Student: What is the target here, and what do we start from?

Tutor: The target is a GDP-mannose pyrophosphatase from Vibrionaceae, an enzyme that hydrolyses GDP-mannose. The binder is a nanobody, numbered sequentially along the chain shown. Its structures and its outcomes alike are computed, not measured at the bench, so whether any version really binds is unknown.

Student: Then here are the two sequences.
Target: MLNIMELPMSTKTLYQWKCFSIEQEHHQLPDGRNIEFTTVKHPGAVIIVPINHSGDLVLVHQYRPAIKQWILEFPAGTLESKEDILNCAKRELAEEVNLKAESWQSLGELLPVPGFCDEVQYLFLAQGLSETAGELDDDEVIEVVTMSVNEFEQKVLKNEIQDGKTLATYLKIKMMGIV
Starting binder: EVQLLESGGGLVQAGDSLRLSCAASGRTSSIIAMGWFRQAPGKEREFVAAILLRNGHTYYADSVKGRFTISRDNAKNTVYLQMNSLKPEDTAIYYCAALTNSYVLYYDEPSEYDYWGQGTQVTVSS

Predicted starting complex, target first:
Amino acid sequence: MLNIMELPMSTKTLYQWKCFSIEQEHHQLPDGRNIEFTTVKHPGAVIIVPINHSGDLVLVHQYRPAIKQWILEFPAGTLESKEDILNCAKRELAEEVNLKAESWQSLGELLPVPGFCDEVQYLFLAQGLSETAGELDDDEVIEVVTMSVNEFEQKVLKNEIQDGKTLATYLKIKMMGIV
Amino acid sequence: EVQLLESGGGLVQAGDSLRLSCAASGRTSSIIAMGWFRQAPGKEREFVAAILLRNGHTYYADSVKGRFTISRDNAKNTVYLQMNSLKPEDTAIYYCAALTNSYVLYYDEPSEYDYWGQGTQVTVSS
């Protein structure tokens, strides 16, 4: 008879790169079944909606190597180890678009790919914008783009905004009456 | 409704360790973060540590960094506070708190937390 020690949720790292890992774990489903599940572990991210005094949206035009394309996105960045989430948002705003904001508001959380990745995205509104210094990460290629709400919405209708987190965050600010 | 039950408090000597537990019950799927706060006699309730339940991200007050560790057991909706190198200044009632509002800027603000336990006493003698 095999004596199987009931170890707590066992996890095996299959691959690791940058701040990400692919992990295989045993998981008990709510109905009691046990499965082996493979997931991408992600430290989390922030998404910032910068709105200037004219009511225009500040976006980035960012090159994404995974799809080999430039796409329009709200500024976003990955949390660093043990970084305060709001401070991450302030840091990413400065680094990517050279702005700081007097006013911050949480727009909640977003689960971009819960089917296989545990990433949580923390959404913020930033207002009262002014210029500040910032530097991009080594692997970022970013251009700052400012556009009106009407222009953004026309791009949505023409399928020119394809970034999921940008679309979802815009939906939230529209539903909240911010725009 | 969420109910929180703390345990693990007691009387210890300076330099000792102690582990607090907080078991959540009720509508636990609505909980975004759980935290520990403490209140010494005659003082305001102060932040100790918090953990975000979806991603395990943690926050610590400067006074406890490196000595205290917050962790979680999601299978049982229990959060732990491992308190090492305890000092007489750590003497307080420790309260577990739960936050269900995802529109939060500051996880160290007690006014953001919707549910509170009854507290457990930690006394550190010199």
């Amino acid at each position: 008879m095999l004596n199987i020690m009931e170890l707590p949720m066992s996890t095996k790292t299959l691959y690791q790169w940058k701040c990400f890992s692919i992990e295989q774990e045993h998981h008990q489903l709510p109905d009691g079944r046990n499965i082996e599940f493979t997931t991408v572990k992600h430290p989390g991210a922030v998404i910032i909606v910068p709105i200037n005094h004219s009511g225009d949206l500040v976006l980035v035009h960012q090159y994404r190597p995974a799809i080999k394309q430039w796409i329009l996105e709200f500024p976003a960045g990955t949390l660093e180890s043990k970084e305060d989430i709001l401070n991450c948002a302030k840091r990413e705003l400065a680094e990517e678009v050279n702005l700081k904001a007097e006013s911050w508001q949480s727009l909640g959380e977003l689960l971009p790919v819960p089917g296989f990745c545990d990433e949580v995205q923390y959404l913020f509104l930033a207002q009262g914008l002014s210029e500040t210094a910032g530097e991009l990460d080594d692997d970022e290629v970013i251009e700052v783009v400012t556009m009106s709400v009407n222009e953004f919405e026309q791009k949505v209708l023409k399928n020119e905004i394809q970034d999921g987190k940008t679309l979802a965050t815009y939906l939230k600010i529209k539903m909240m009456g911010i725009v | 409704e969420v109910q929180l039950l703390e345990s693990g408090g007691g009387l210890v000597q300076a330099g000792d360790s102690l582990r607090l537990s907080c078991a959540a019950s009720g509508r636990t799927s609505s909980i975004i973060a759980m935290g520990w706060f403490r209140q010494a006699p005659g003082k305001e309730r102060e932040f100790v540590a918090a953990i975000l339940l979806r991603n395990g991200h943690t926050y610590y007050a400067d006074s406890v960094k490196g000595r205290f560790t917050i962790s979680r057991d999601n299978a049982k909706n229990t959060v732990y506070l491992q308190m090492n190198s305890l000092k007489p200044e750590d003497t307080a009632i420790y309260y577990c708190a739960a936050l269900t509002n995802s529109y939060v800027l500051y996880y160290d603000e007690p006014s953001e937390y919707d549910y509170w336990g009854q507290g457990t006493q930690v006394t550190v003698s010199s």
Which part of the target does the binder face?

Tutor: A mixed surface. The target offers a greasy patch around L86, W104 and F124, a strand running from S106 to E109, an acidic loop at E83 and D84, and K172 on a helix. In the starting model, the binder's CDR3 lies along the strand and greasy patch, with L105 on the patch and Y103 reaching K172. From CDR2, R54 forms a salt bridge with the target's E109, while H57 and Y59 meet the loop and I85. This is the first template, and each mutant is compared with the template of its moment.

Student: Take S102D in CDR3. Does it gain or lose affinity compared with the template?

Tutor: S102 packs on the target's E109. The mutant is predicted to lose affinity, by a large margin, and the model finds no settled placement for D102. A likely reason is charge: an acid is brought towards an acid.

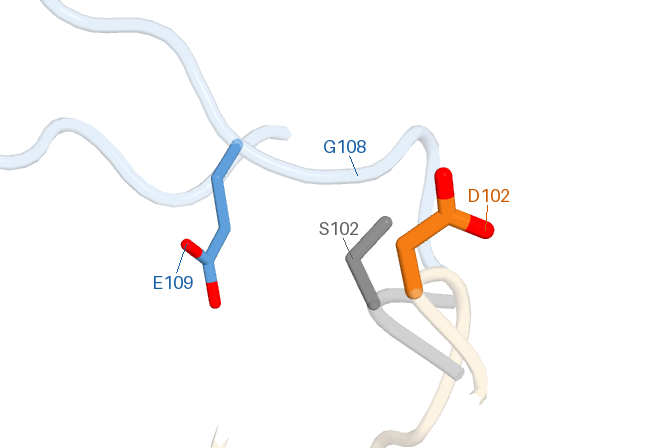
Close-up of S102D with the target's G108 and E109; the old side chain is gray, the new one orange and the target's residues blue. Here and below, any dashes link polar atoms that lie close in one sampled model; the description keeps to bonds found in a majority of the models.

Student: Does V104I make this a better binder?

Tutor: V104 holds the target's S106 through a backbone-to-backbone hydrogen bond. The prediction says no, it is a much worse one, again without a reliable pose. Isoleucine is just as greasy but slightly larger, so crowding beside the strand may be the trouble.

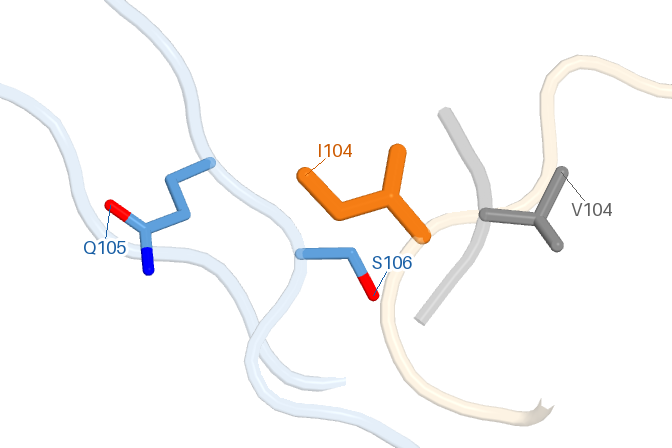
Close-up of V104I with the target's Q105 and S106.

Student: Could L105R cost the binder some of its grip?

Tutor: L105 sits against the target's L86, W104, Q105 and F124. Yes, the modelled grip loosens greatly, and R105 has no dependable position. Probably a long, charged side chain is a poor match for a mostly greasy patch.

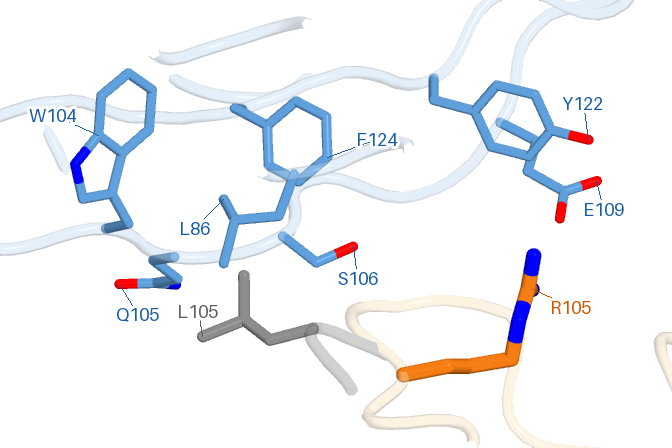
Close-up of L105R with the target's L86, W104, Q105, S106, E109, Y122 and F124.

Student: What would you expect from I32N, Y59M and Y106L together?

Tutor: I32 only grazes the target's E109. Y59 packs on D84 and I85 and hydrogen-bonds to the backbone of I85, and Y106 packs on L86. The combination is expected to weaken binding severely. No trustworthy pose emerges, so the contacts can't say which substitution does the harm.

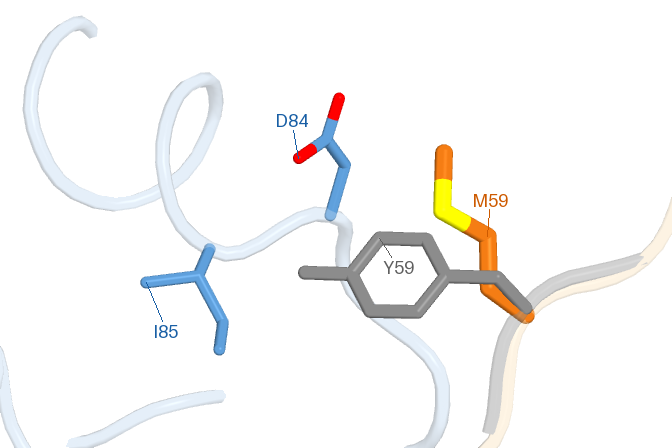
Close-up of Y59M with the target's D84 and I85.

Student: Tell me what L52M, S102P and Y106E do to affinity as a set.

Tutor: In the template, L52 packs on the target's Y122, S102 on E109 and Y106 on L86. The set is predicted to raise affinity. M52 now packs on I85, P102 stays on E109, and E106 hardly meets L86. Elsewhere, the binder's Y60 reaches K82 and its Y107 reaches I85, while Y59 gives up its hydrogen bond to the backbone of I85. The new contacts may outweigh that loss, but nothing here separates the three substitutions. M52, P102 and E106 all enter the template.

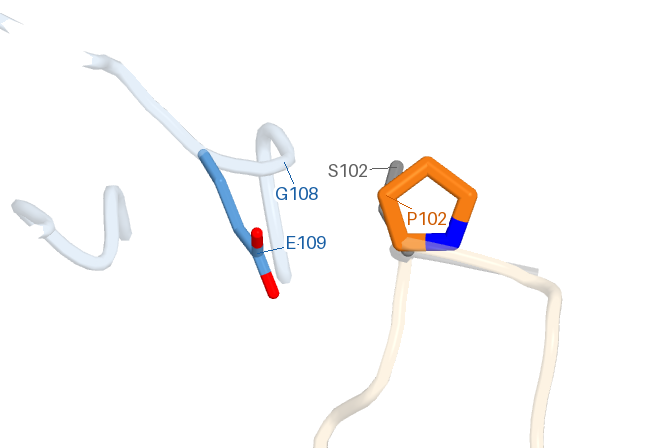
Close-up of S102P with the target's G108 and E109.

Student: On that new template, does Y103R gain or lose affinity?

Tutor: Y103 packs on the target's L107 and G108. The mutant is predicted to lose a great deal of affinity, with no clear pose for R103. One plausible reason is that arginine lacks the aromatic ring and brings a positive charge near K172.

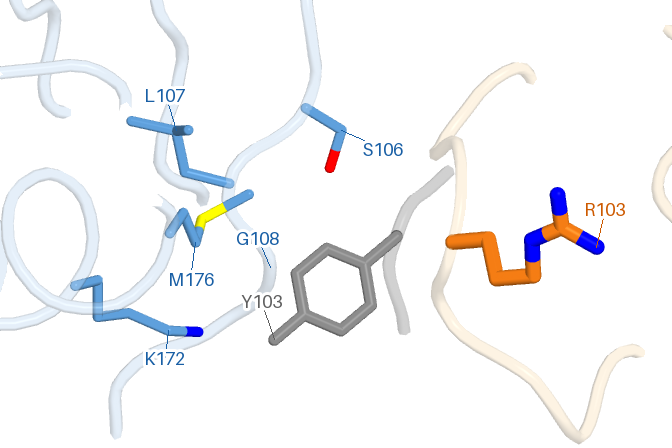
Close-up of Y103R with the target's S106, L107, G108, K172 and M176.

Student: Do Y59F, P102L and Y107V together make a better binder?

Tutor: Y59 packs on the target's D84 and P102 on E109, while Y107 packs on I85 and hydrogen-bonds to E109. No, the model ranks this mutant far lower. Valine can't replace the tyrosine's side-chain hydrogen bond, which may contribute, but with three substitutions and no reliable pose the blame can't be assigned.

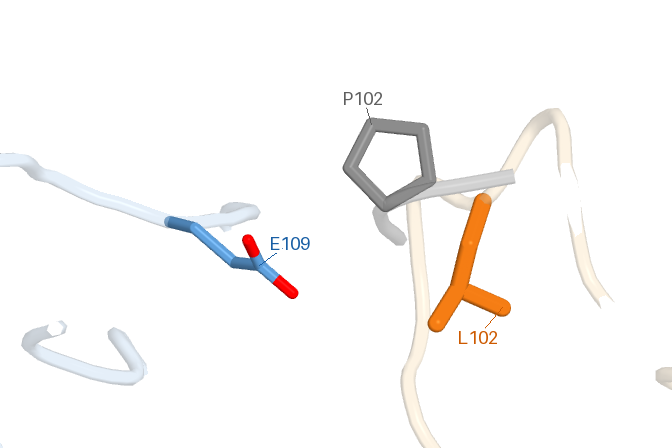
Close-up of P102L with the target's E109.

Student: Could I32Y, in CDR1, cost some grip?

Tutor: I32 makes only slight contact with the target's E109. Yes, the predicted grip loosens badly, even though Y32 packs on E109 and hydrogen-bonds to it. The whole pose shifts: R54 loses its salt bridge with E109 and its packing on L111, and M52 moves from I85 to Y122. Perhaps the bulkier tyrosine displaces R54 from the acid they both approach.

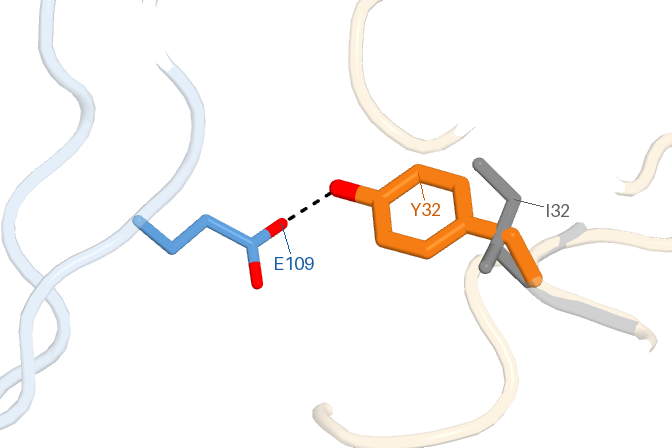
Close-up of I32Y with the target's E109.

Student: And Y59K, Y103H and L105G together: what would you expect?

Tutor: Y59 packs on the target's D84, Y103 on L107 and G108, and L105 on L86, W104, Q105 and F124. Binding is expected to weaken drastically, with no usable pose. Glycine has no side chain to cover the greasy patch, which probably hurts, though the other two substitutions may share the fault.

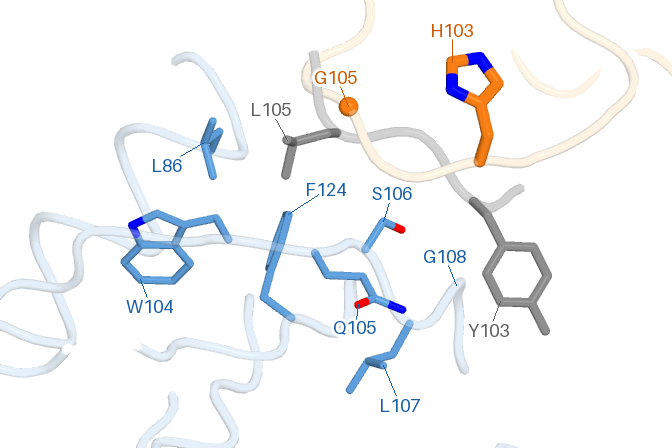
Close-up of Y103H and L105G with the target's L86, W104, Q105, S106, L107, G108 and F124.

Student: Tell me what N55H does to affinity.

Tutor: N55 packs on the target's V120. The substitution is predicted to lower affinity sharply, and H55 can't be placed with confidence. Histidine's ring is larger than asparagine's side chain, so a tight fit is a reasonable guess.

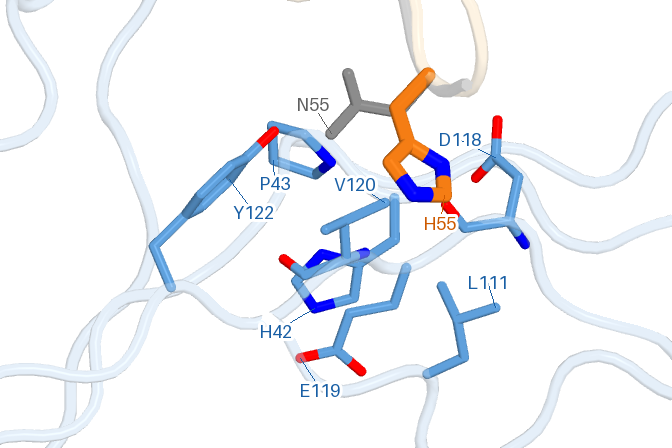
Close-up of N55H with the target's H42, P43, L111, D118, E119, V120 and Y122.

Student: Now Y59V alone. Gain or loss?

Tutor: Y59 packs on the target's D84. The mutant is predicted to gain affinity. V59 merely skims K82, E83 and D84, while the binder's Y103 picks up packing on S106. Perhaps the smaller side chain lets CDR3 settle better, but the contacts explain the gain only in part. V59 joins M52, P102 and E106 in the template.

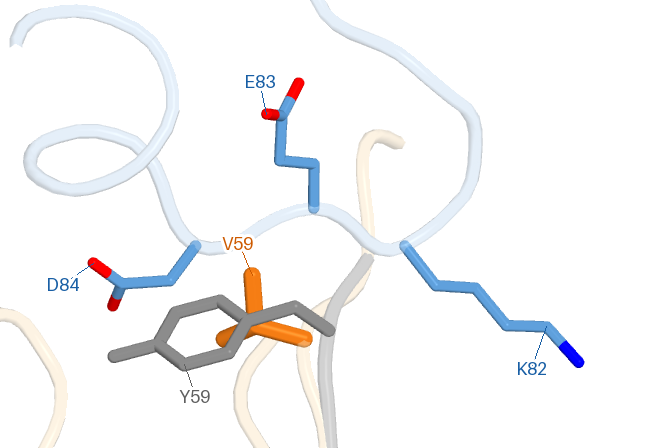
Close-up of Y59V with the target's K82, E83 and D84.

Student: Does N55Q make that template a better binder?

Tutor: N55 still packs on the target's V120. No, a much worse one by prediction, despite added contacts: Q55 packs on E119 and V120 and hydrogen-bonds to the backbone of H42, D118 and V120. Meanwhile H57 leaves K82 and the backbone of E83 for the backbone of P43, and Y60 loses K82. The longer side chain probably gains its bonds at the expense of its neighbours.

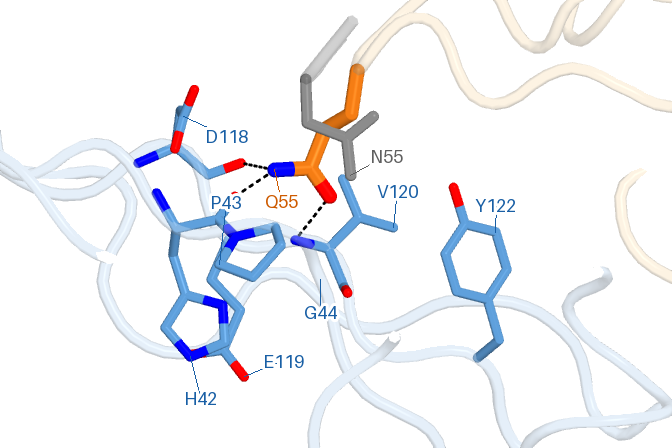
Close-up of N55Q with the target's H42, P43, G44, D118, E119, V120 and Y122.

Student: Could L105F cost grip, given that it stays greasy?

Tutor: L105 covers the target's L86, W104, Q105 and F124. Yes, the grip is predicted to loosen greatly, with no settled pose for F105. Since the greasy character is kept, the larger, rigid ring is the likelier problem.

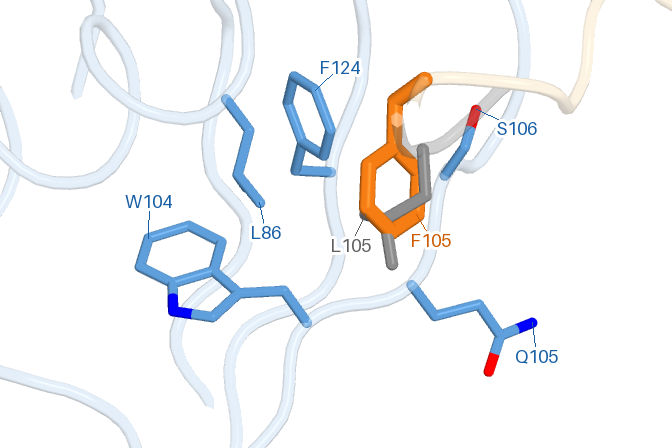
Close-up of L105F with the target's L86, W104, Q105, S106 and F124.

Student: What would you expect Y103T to do?

Tutor: Y103 packs on the target's S106, L107 and G108 and hydrogen-bonds to K172. The substitution is expected to weaken binding heavily, again without a clear pose. Threonine keeps a hydroxyl but is much shorter and has no ring, so it probably can't do both jobs.

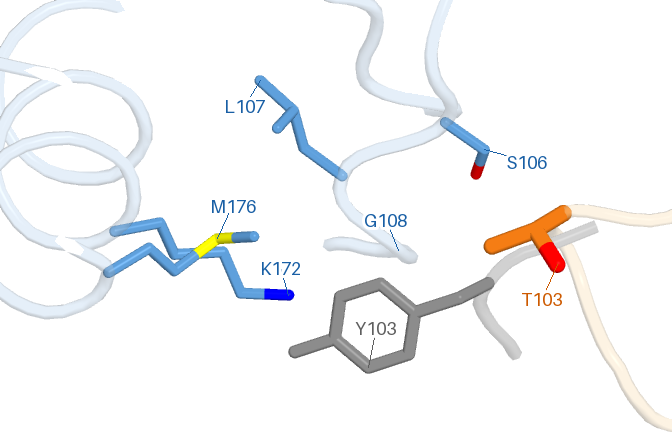
Close-up of Y103T with the target's S106, L107, G108, K172 and M176.

Student: Tell me what M52S, N55S and V59I do together.

Tutor: M52 packs on the target's I85, N55 on V120, and V59 skims K82, E83 and D84. Affinity is predicted to fall a long way. S52 just grazes Y122, S55 keeps V120 and adds a hydrogen bond to Y122, and I59 packs on D84 and I85. However, R54 loses L111, H57 loses K82, and the binder's D108 comes close to the target's D84, where like charges should repel. The three effects can't be separated.

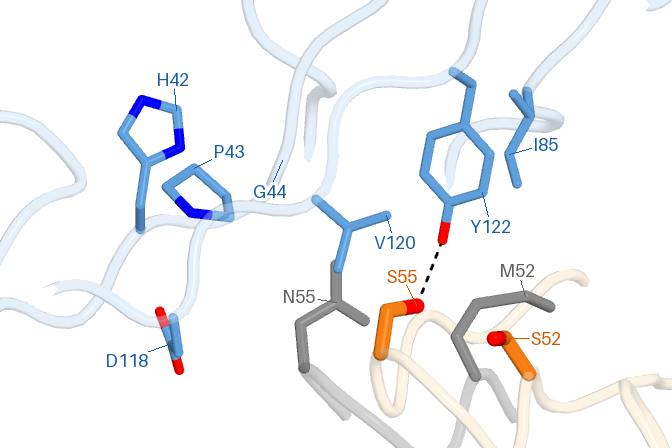
Close-up of N55S and M52S with the target's H42, P43, G44, I85, D118, V120 and Y122.

Student: Do I32D, N55K and E106L gain or lose affinity as a set?

Tutor: I32 lightly touches the target's E109, N55 packs on V120, and E106 brushes L86. The set is predicted to lose much affinity. There is no reliable pose, but D32 would put a negative charge near E109, which may be part of the cause.

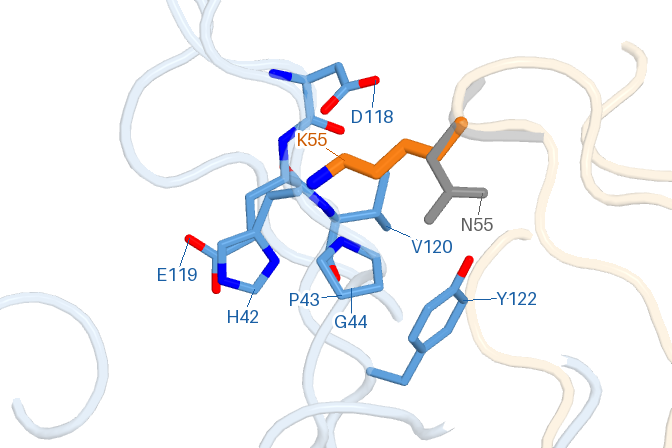
Close-up of N55K with the target's H42, P43, G44, D118, E119, V120 and Y122.

Student: Does combining T58S, V104I and L105F make a better binder?

Tutor: T58 lightly touches the target's K82 and E83, V104 has its backbone bond to S106, and L105 covers L86, W104, Q105 and F124. No, the prediction is far worse. S58 grazes only K82, I104 loses the backbone bond, and F105 touches L86, S106 and F124 but not W104 or Q105. The larger side chains at 104 and 105 probably disturb the fit along the strand.

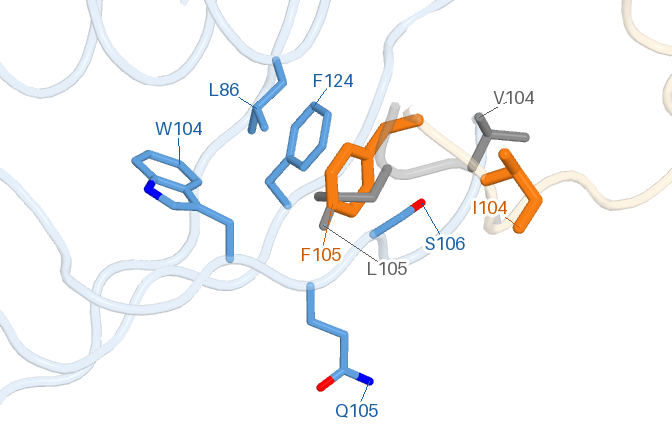
Close-up of L105F and V104I with the target's L86, W104, Q105, S106 and F124.

Student: Could T58V, V59M and Y103R together cost grip?

Tutor: T58 and V59 both skim the target's acidic loop, while Y103 packs on S106, L107 and G108 and bonds to K172. Yes, the modelled grip loosens severely, with no dependable pose. Losing the tyrosine probably matters, since Y103R also fared badly alone on the earlier template, but the other two may add to it.

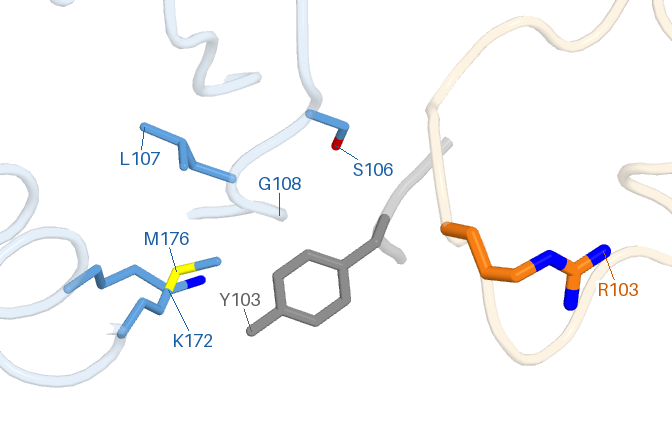
Close-up of Y103R with the target's S106, L107, G108, K172 and M176.

Student: So which design stands at the end?

Tutor: The template with L52M, Y59V, S102P and Y106E. It is predicted to bind better than the start, and its modelled interface is moderately confident.
Final binder: EVQLLESGGGLVQAGDSLRLSCAASGRTSSIIAMGWFRQAPGKEREFVAAIMLRNGHTVYADSVKGRFTISRDNAKNTVYLQMNSLKPEDTAIYYCAALTNPYVLEYDEPSEYDYWGQGTQVTVSS

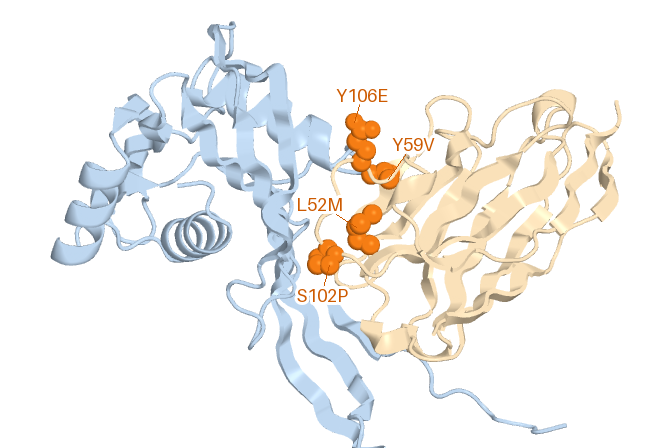
The whole final complex, with the target pale blue, the binder pale orange and the side chains that differ from the start as orange spheres.

Student: What does this target want from a binder?

Tutor: The predictions favor a CDR3 that fits closely along the target's strand. Position 105 needs a medium-sized greasy side chain: leucine suits the patch, while arginine and phenylalanine each fail alone. Position 103 needs tyrosine, whose ring covers L107 and G108 and which can also bond to K172; arginine and threonine each fail there. Position 104 favors valine, with its backbone bond to S106, over the slightly larger isoleucine.

In CDR2, asparagine at 55 is favored over histidine or glutamine, so extra size there looks risky even when it brings new hydrogen bonds. Valine at 59 beats tyrosine in the one direct comparison. R54 and H57 are never substituted, but their contacts with E109 and with the K82 to I85 stretch are worth protecting, because several poor mutants lose some of them.

Near E109, avoid adding an acid at 102, and avoid tyrosine at 32, where it accompanies the loss of R54's salt bridge. Methionine at 52, proline at 102 and glutamate at 106 are favored only as a set, so their separate merits remain open.